User: The target is the twitching motility protein PilT: MISIIAGPKGSGKTKKLINMANKDVESSKGNVIFVDDDKRHMYDLRHDLRFISMDEYPLKNADEFFGFLCGILSNDYDINKIYIDGLFKVMQANHDDIPKFIDKLKSISESYNIDFIMTISCTKNELNEDMHQYLI

The starting antibody Fv is: VH: QVQLVQSGAEVKKPGSSVKVSCKASGGTLTWYYIHWVRQAPGQGLEWIGRIYPDSGKTNYNQKFKGRATITADKSTSTAYMELSSLRSEDTAVYYCARVPIFPVDDSDYWGQGTLVTVSS VL: QIQLTQSPSSLSASVGDRVTITCSASSSVFTVYWYQQKPGKAPKAWIYYAYFLESGVPSRFSGSGSGTDYTLTISSLQPEDFATYYCQQRNRFPWTFGGGTKVEIK

A model of the two together, with the target as the first chain:
């Protein structure tokens, strides 16, 4: 299942995502991963979450980020939820790249029964209507 | 503050159709969905469907597919829900709600409701 | 579709009591929304993203939960809290509501 929290910068999306992730790991039967562009929020997260800071990995585009996610999943079959804070920054792309990336994630989510929850910083004009189905 | 004003109560016979209107004033429909939800007497809430007035795209609860038609007129800031082939179990209060595409920015606002009574 | 089961369906409590309402989903959801409905009135948005109070909602209200199990709590029930409370999921179509919990003051 894929879900998106979208809104302008400074609208509190990251705080909401962190709150959801911390609550989820308390009750999760599988591994919960939290991906961010840097380490600023690392100490706001519970220790039993696997935190990944993308600033440690020299990825250049959305396709490389997708391959990175596939690598993680290939080595850990117990992953059931992946939180991605700041999708544009993490995949080093813009809002035009999001529909294609989400289509790839949808295939993985269905095949492996993995939930993806992510934040997107954008204005209402910048979000493609095809993404409205994933907005929560 | 936006207000959603719905059309008045209706009494209908089985097999007929009803069209309920929902006019927004003091606000915009741009970047908002209009949802339709009904509540039978003494019962809970049931989602019928929604429209995105910007594009006209709709989504329906499969229970109402083929009977419900949701439309919008951006020039008058008005949405409509038409329910055909009415049955006695369609007796309910029908609500419209304006729901933001970004819940972090704004809240839901509901119309006052429209009672539709279906009786022979 | 994702079914939401609220418990209890109704309750009777005294002013000042702590009240807890549960919402259980038939499959995991990322969050729920809560609505308050008073008799003869439209539902009002009350709690969004399971945790955050809408503007004007008293701080005695709180929400919690994740996955399949969510709660709404009133820490000290007041007379104006007499209403029916509904949870809602927005993760999969059709959008679904819980059956409601009617809170009555003794």
């Amino acid at each position: 299942m894929i879900s998106i929290i979208a809104g302008p910068k400074g609208s509190g999306k990251t705080k909401k995502l962190i709150n959801m992730a911390n609550k989820d790991v308390e009750s999760s039967k599988g591994n919960v991963i939290f991906v961010d562009d840097d380490k600023r929020h690392m100490y706001d997260l519970r220790h039993d979450l696997r935190f990944i800071s993308m600033d440690e990995y020299p990825l250049k585009n959305a396709d490389e980020f997708f391959g990175f996610l596939c690598g993680i999943l290939s080595n850990d079959y117990d992953i059931n939820k992946i939180y991605i804070d700041g999708l544009f920054k993490v995949m080093q792309a813009n809002h035009d790249d999001i529909p294609k990336f989400i289509d790839k994630l949808k295939s993985i989510s269905e095949s492996y029964n993995i939930d993806f929850i992510m934040t997107i910083s954008c204005t209402k004009n910048e979000l493609n209507e095809d993404m409205h189905q994933y907005l929560i | 503050q936006v207000q959603l004003v719905q059309s008045g109560a209706e009494v209908k016979k089985p097999g007929s159709s009803v069209k309920v209107s929902c006019k927004a004033s003091g606000g915009t429909l741009t970047w908002y969905y209009i949802h339709w939800v009904r509540q039978a007497p003494g019962q809970g809430l049931e989602w019928i469907g929604r429209i995105y007035p910007d594009s006209g795209k709709t989504n329906y609860n499969q229970k109402f597919k083929g009977r419900a038609t949701i439309t919008a007129d951006k020039s008058t800031s008005t949405a409509y829900m038409e329910l055909s082939s009415l049955r006695s179990e369609d007796t309910a209060v029908y609500y419209c709600a304006r729901v933001p595409i970004f819940p972090v920015d704004d809240s839901d606002y509901w119309g006052q409701g429209t009672l539709v009574t279906v009786s022979s | 579709q994702i079914q939401l089961t609220q418990s209890p369906s109704s309750l009777s409590a005294s002013v000042g009591d702590r009240v807890t309402i549960t919402c259980s989903a038939s499959s995991s959801v990322f969050t729920v929304y809560w609505y308050q409905q008073k008799p003869g009135k439209a539902p009002k948005a009350w709690i969004y993203y399971a945790y955050f109070l809408e503007s004007g909602v008293p701080s005695r209200f709180s929400g919690s939960g994740s996955g399949t199990d969510y709660t709404l709590t009133i820490s000290s029930l007041q007379p104006e809290d007499f209403a029916t409370y509904y949870c809602q999921q927005r993760n999969r179509f059709p959008w679904t509501f819980g059956g409601g919990t009617k809170v009555e003051i003794k």

Advisor: All structures and outcomes here are computed predictions, not measurements.

User: With the heavy chain (HC) and light chain (LC) each numbered sequentially, what does HC Y52->D do?

Advisor: HC Y52, in CDR-H2, rests against target E129 and H132. The mutation is predicted to weaken binding greatly, and no reliable pose emerges. Aspartate probably loses the ring's packing while bringing a negative charge near E129.

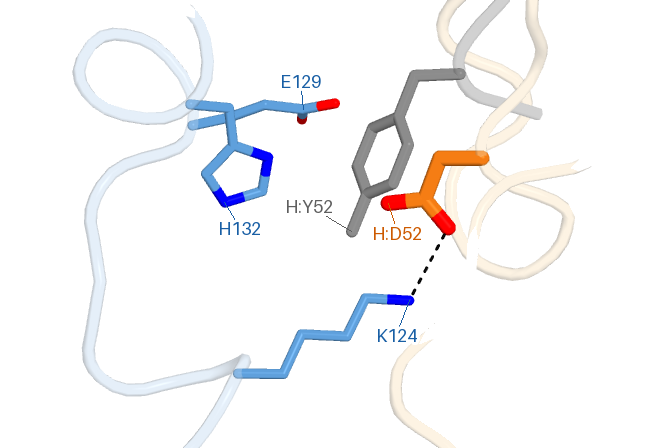
HC Y52->D near target K124, E129 and H132, with the old side chain gray, the new one orange and target residues blue. Throughout, dashed lines are the polar contacts of just the one model drawn; some don't hold up in repeat predictions, and the text doesn't count them.

User: What about HC W31->Y?

Advisor: This CDR-H1 tryptophan touches target K124 and N125. Tyrosine is predicted to strengthen binding, making this the best design so far. It keeps both contacts, while LC Y51 gains target M20 and LC F52 gains target N19. The smaller ring may let the antibody settle more comfortably.

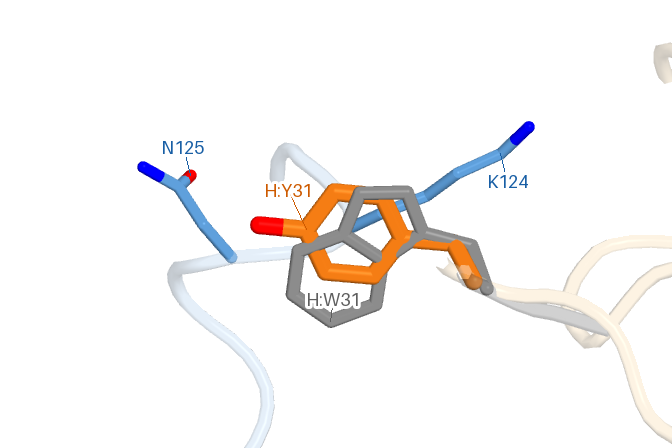
HC W31->Y beside target K124 and N125.

User: Keeping HC Y31, what happens with HC V104->F?

Advisor: HC V104, in CDR-H3, contacts target K13 and K16. Weaker binding is predicted, so valine stays. Phenylalanine additionally reaches target I5, S11 and G12, HC F102 picks up target P8, and HC D105 forms a salt bridge with target K124. These gains do not explain the result, though the ring may be too bulky here.

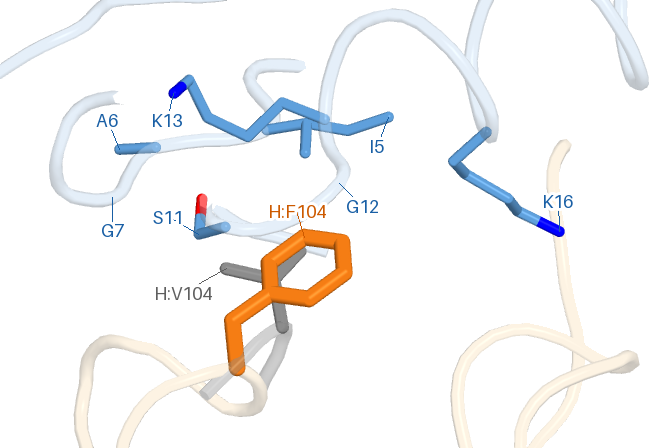
HC V104->F among target I5, S11, G12, K13 and K16.

User: How does HC F102->N fare?

Advisor: This CDR-H3 ring nestles among target A6, G7, C122, T123, K124 and L127. Asparagine is predicted to weaken binding severely. The design has no dependable pose, plausibly because a small polar amide cannot replace a broad hydrophobic surface.

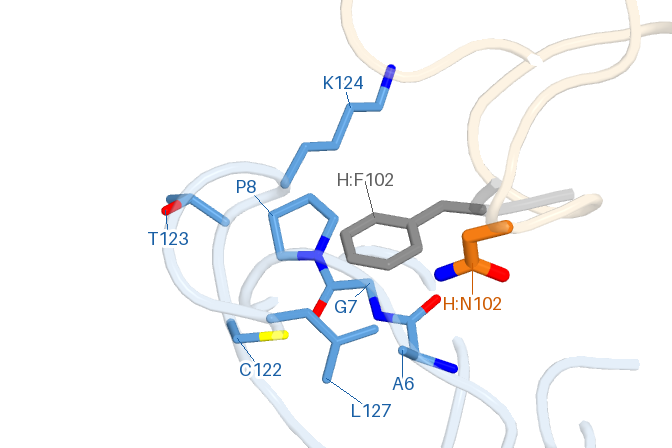
HC F102->N overlaid on the earlier design's pose, near target A6, G7, C122 and L127.

User: And HC F102->Y together with HC V104->F?

Advisor: HC F102 occupies that same patch, and HC V104 meets target K13 and K16. The pair is predicted to weaken binding greatly, leaving the pose uncertain. HC V104->F alone costs less, which suggests that the tyrosine hydroxyl adds to the damage.

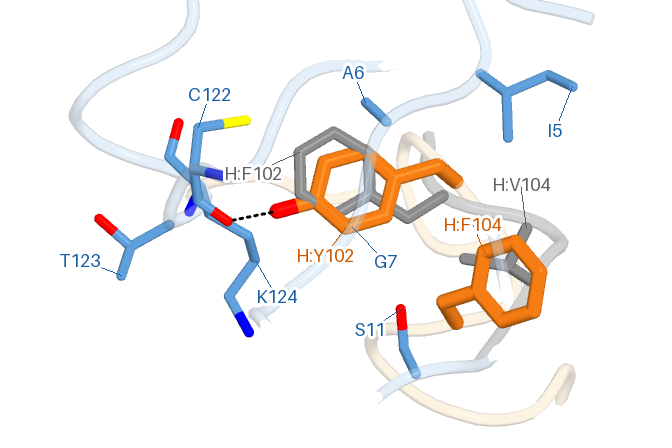
HC F102->Y and HC V104->F with target I5, A6, G7, S11 and C122.

User: What does LC Y33->F change?

Advisor: LC Y33, in CDR-L1, hydrogen-bonds to the backbone of target I136. Predicted binding is essentially unchanged, and the tyrosine is kept. Phenylalanine lacks the hydroxyl and makes no lasting target contact, so that bond seems to contribute little, perhaps because water can substitute for it.

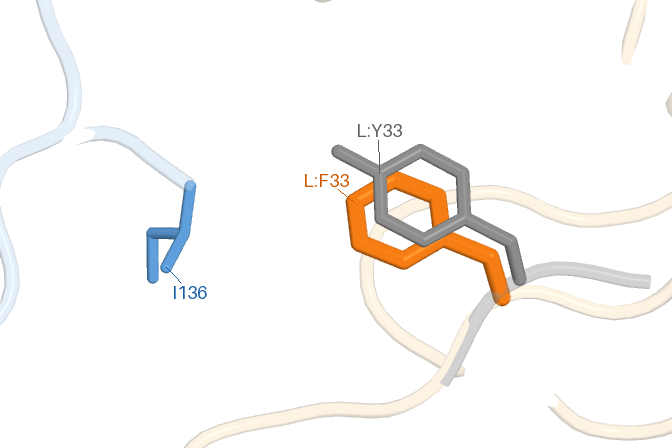
LC Y33->F next to target I136.

User: What about HC D106->W?

Advisor: In the best design so far, this CDR-H3 aspartate has no consistent target contact. Tryptophan is predicted to weaken binding sharply, and the antibody cannot be placed with confidence. Direct contacts offer no explanation, but the large ring might crowd or reshape the loop carrying HC F102.

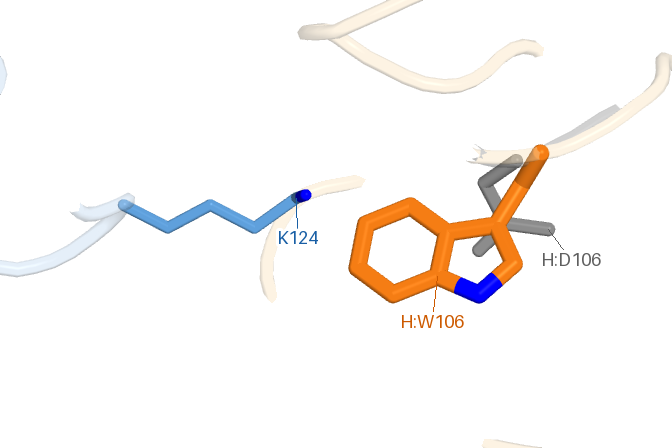
HC D106->W near target K124.

User: Suppose LC F30->L and LC N91->R go in together?

Advisor: LC F30, in CDR-L1, lies against target M1, S3, D115 and I117, while LC N91, in CDR-L3, touches M1. Together the mutations are predicted to strengthen binding, and this becomes the best design so far.

Leucine contacts target I117 and I136. Arginine keeps M1, hydrogen-bonds to S3 and forms a salt bridge with D115. Elsewhere, HC F102 gains target L135 and HC V104 gains target I5 and S11, while LC Y49 loses I5 and LC Y51 loses target M20. The smaller leucine may make room for arginine's polar contacts, but this design cannot separate their contributions.

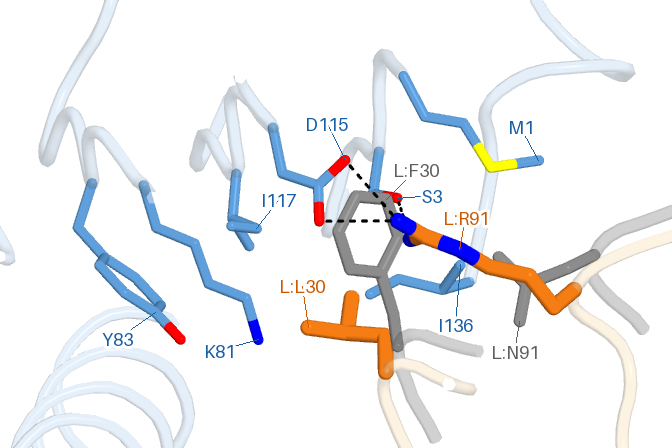
LC F30->L and LC N91->R with target M1, S3, D115, I117 and I136.

User: With both carried forward, what does LC R91->M do?

Advisor: The arginine engages target M1, S3 and D115. Methionine is predicted to weaken binding, so arginine remains. Only the M1 contact survives, suggesting that a long side chain is not enough without the hydrogen bond and salt bridge.

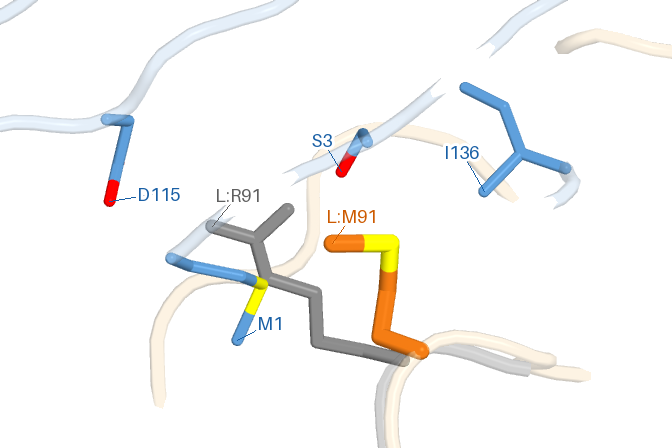
LC R91->M beside target M1, S3, D115 and I136.

User: How about HC K57->H with HC F102->D?

Advisor: HC K57, in CDR-H2, only grazes target E129, whereas HC F102 fills its patch, now including target L135. The prediction is much weaker binding, with no trustworthy pose. Burying a charge in place of the ring is the likelier cause, although the histidine's effect is not isolated.

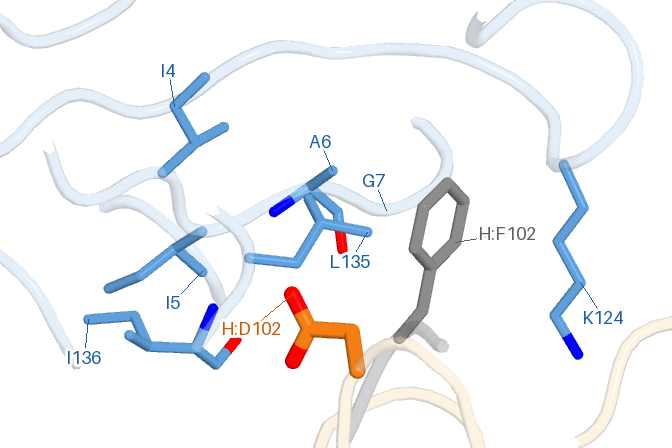
HC F102->D overlaid on the earlier design's pose, near target A6, G7, K124 and L135.

User: And HC Y31->S with LC R91->K?

Advisor: HC Y31 leans on target K124 and N125, and LC R91 meets target M1, S3 and D115. This combination is predicted to weaken binding. Serine just brushes K124, and lysine retains only M1. HC V104 also loses target I5, S11 and K13, while LC Y49 regains I5. Positive charge alone apparently does not reproduce arginine's bonding geometry, but either mutation could account for the decline.

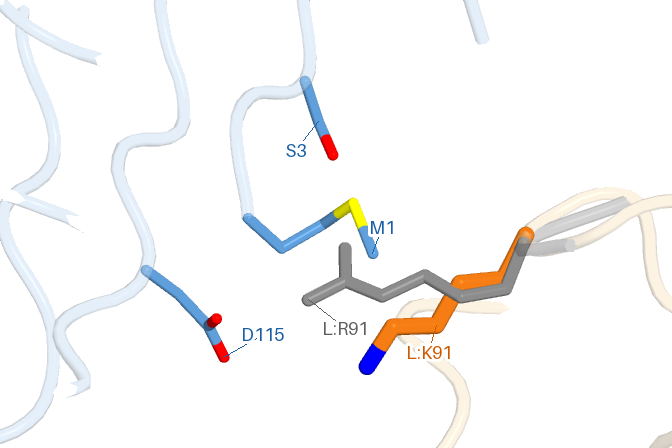
LC R91->K with target M1, S3 and D115.

User: What does HC F102->Y do by itself?

Advisor: The phenylalanine contacts target A6, G7, C122, T123, K124, L127 and L135. Adding just a hydroxyl is predicted to weaken binding drastically, and no convincing pose results. The site probably has neither room nor a hydrogen-bond partner for that group.

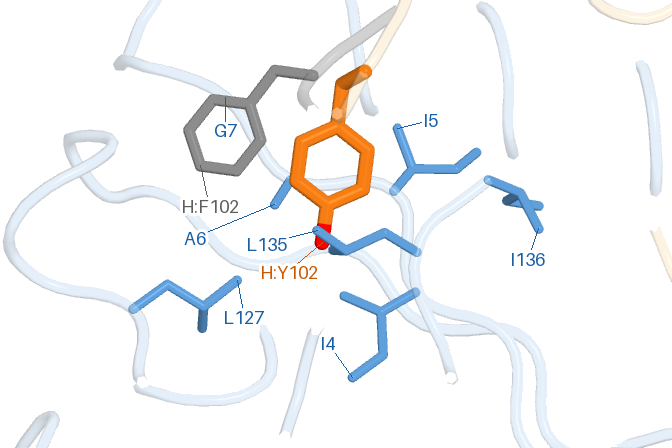
HC F102->Y overlaid on the earlier design's pose, among target A6, G7, L127 and L135.

User: What happens with HC I101->E?

Advisor: This CDR-H3 isoleucine sits against target K124 and H132. Glutamate is predicted to weaken binding greatly. The antibody adopts a different pose, with HC E101 touching target Y77. The original site likely favors nonpolar packing over a negative charge, despite the nearby lysine.

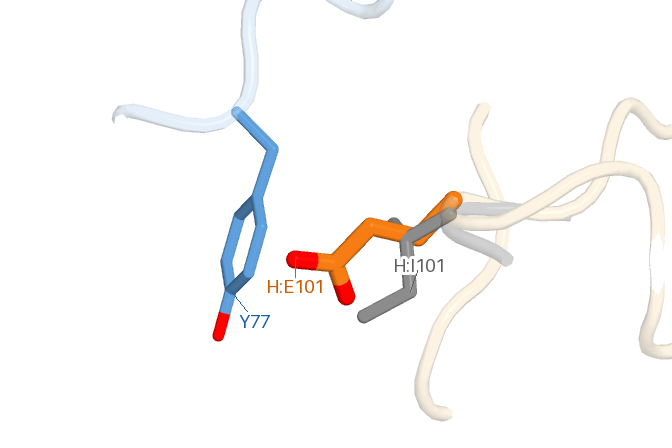
HC I101->E near target Y77, with the earlier binder overlaid on this design's pose.

User: What about HC Y32->W plus HC F102->L?

Advisor: HC Y32, in CDR-H1, makes marginal contact with target K124, which also borders the patch around HC F102. Binding is predicted to weaken severely, and the pose is unresolved. Leucine is hydrophobic but may not fill the space as a flat ring does. The bulky tryptophan could also contribute.

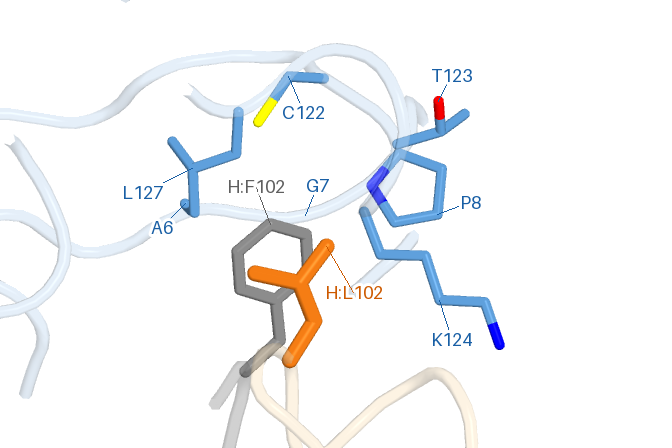
HC F102->L among target A6, G7, C122, K124 and L127.

User: How do HC Y32->D and LC Y49->W fare together?

Advisor: HC Y32 skims target K124. LC Y49, in CDR-L2, contacts target K16, M20 and I136 and hydrogen-bonds to the I136 backbone. Predicted binding stays about level, so neither mutation is kept.

The aspartate forms a salt bridge with K124 as HC D106 loses the one it makes in the best design so far. Tryptophan gains target I5 but gives up M20 and the hydrogen bond. Among other shifts, HC D54 approaches the similarly charged target E129. The gains and losses may simply cancel.

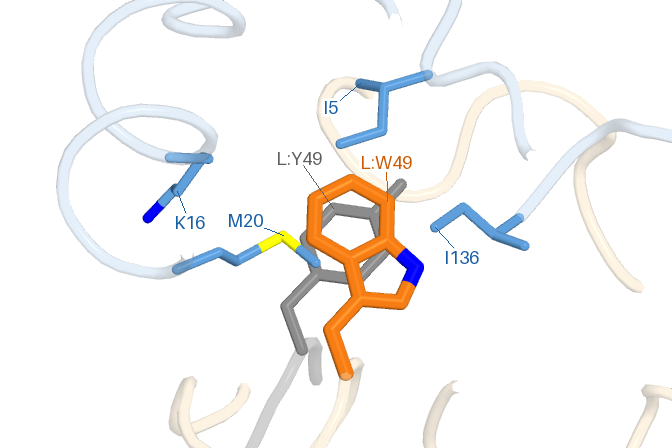
LC Y49->W with target I5, K16, M20 and I136.

User: And HC Y33->H?

Advisor: This CDR-H1 tyrosine both presses against target H132 and hydrogen-bonds to it. With histidine, far weaker binding is predicted, and there is no reliable pose. The shorter side chain probably cannot supply the same reach and packing.

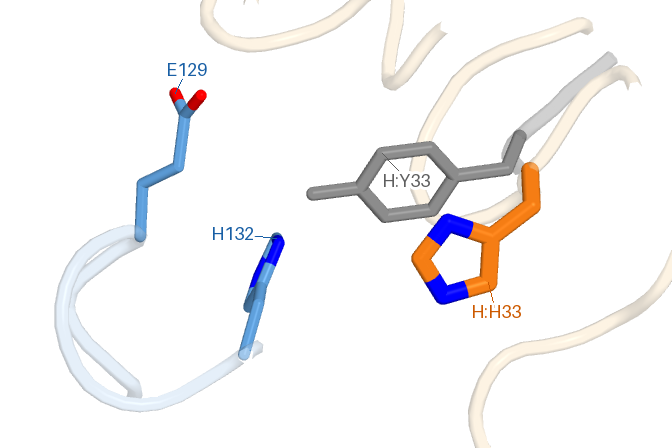
HC Y33->H overlaid on the earlier design's pose, beside target E129 and H132.

User: What does HC D105->L do?

Advisor: HC D105, in CDR-H3, touches target S11. The mutation is predicted to weaken binding greatly. Leucine contacts target P8 instead, and LC S66 gains a hydrogen bond to the target K23 backbone. However, HC I101, F102 and V104 lose target H132, L135 and I5, respectively, so the aspartate may help position the whole loop.

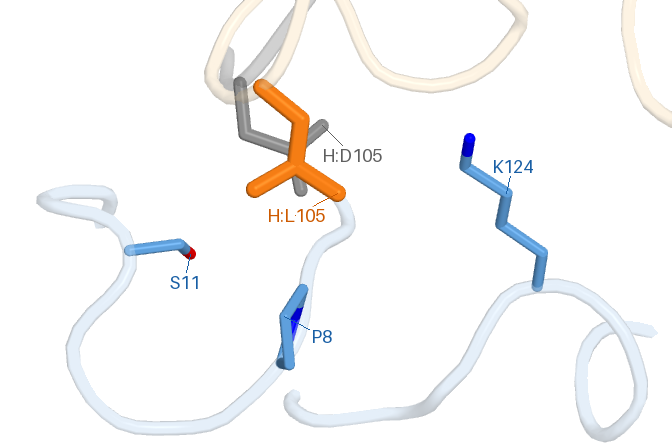
HC D105->L near target P8, S11 and K124.

User: Which design is best overall?

Advisor: The design combining HC W31->Y, LC F30->L and LC N91->R is predicted to bind far more strongly than the start. Its sequence is: VH: QVQLVQSGAEVKKPGSSVKVSCKASGGTLTYYYIHWVRQAPGQGLEWIGRIYPDSGKTNYNQKFKGRATITADKSTSTAYMELSSLRSEDTAVYYCARVPIFPVDDSDYWGQGTLVTVSS VL: QIQLTQSPSSLSASVGDRVTITCSASSSVLTVYWYQQKPGKAPKAWIYYAYFLESGVPSRFSGSGSGTDYTLTISSLQPEDFATYYCQQRRRFPWTFGGGTKVEIK

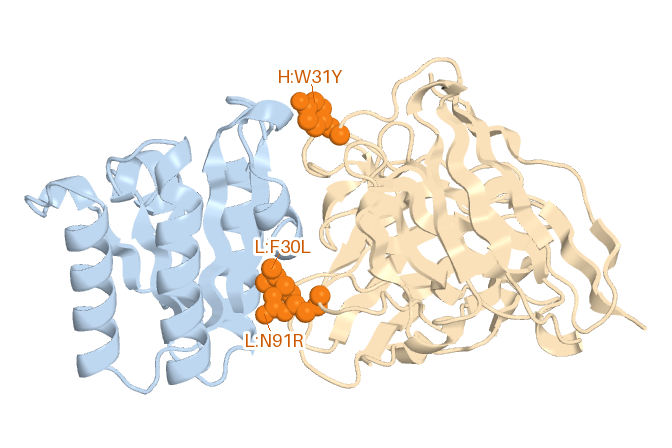
The whole complex, with PilT pale blue, the antibody pale orange and side chains that differ from the start as orange spheres.

User: What does this target want from a binder?

Advisor: The predictions favor a closely fitted hydrophobic CDR-H3. Its center is phenylalanine at HC 102, against target A6, G7, C122, L127 and L135, and every design replacing it fares much worse. Nearby, they favor isoleucine at HC 101, compact valine at HC 104 and aspartates at HC 105 and 106. Tyrosines at HC 33 and 52 suit the area around target H132, and another at HC 31 suits target K124 and N125.

On the light chain, they favor arginine at LC 91, bonding to target S3 and D115, paired with leucine at LC 30. Aromatic residues in and beside CDR-L2 cover the target helix from K16 to K23, while the LC Y33 hydroxyl appears dispensable.

They argue against polar or charged replacements at HC 101 and 102, large rings at HC 104 and 106, leucine at HC 105, and shorter polar residues in place of the tyrosines around target H132. Extra contacts alone do not ensure stronger predicted binding.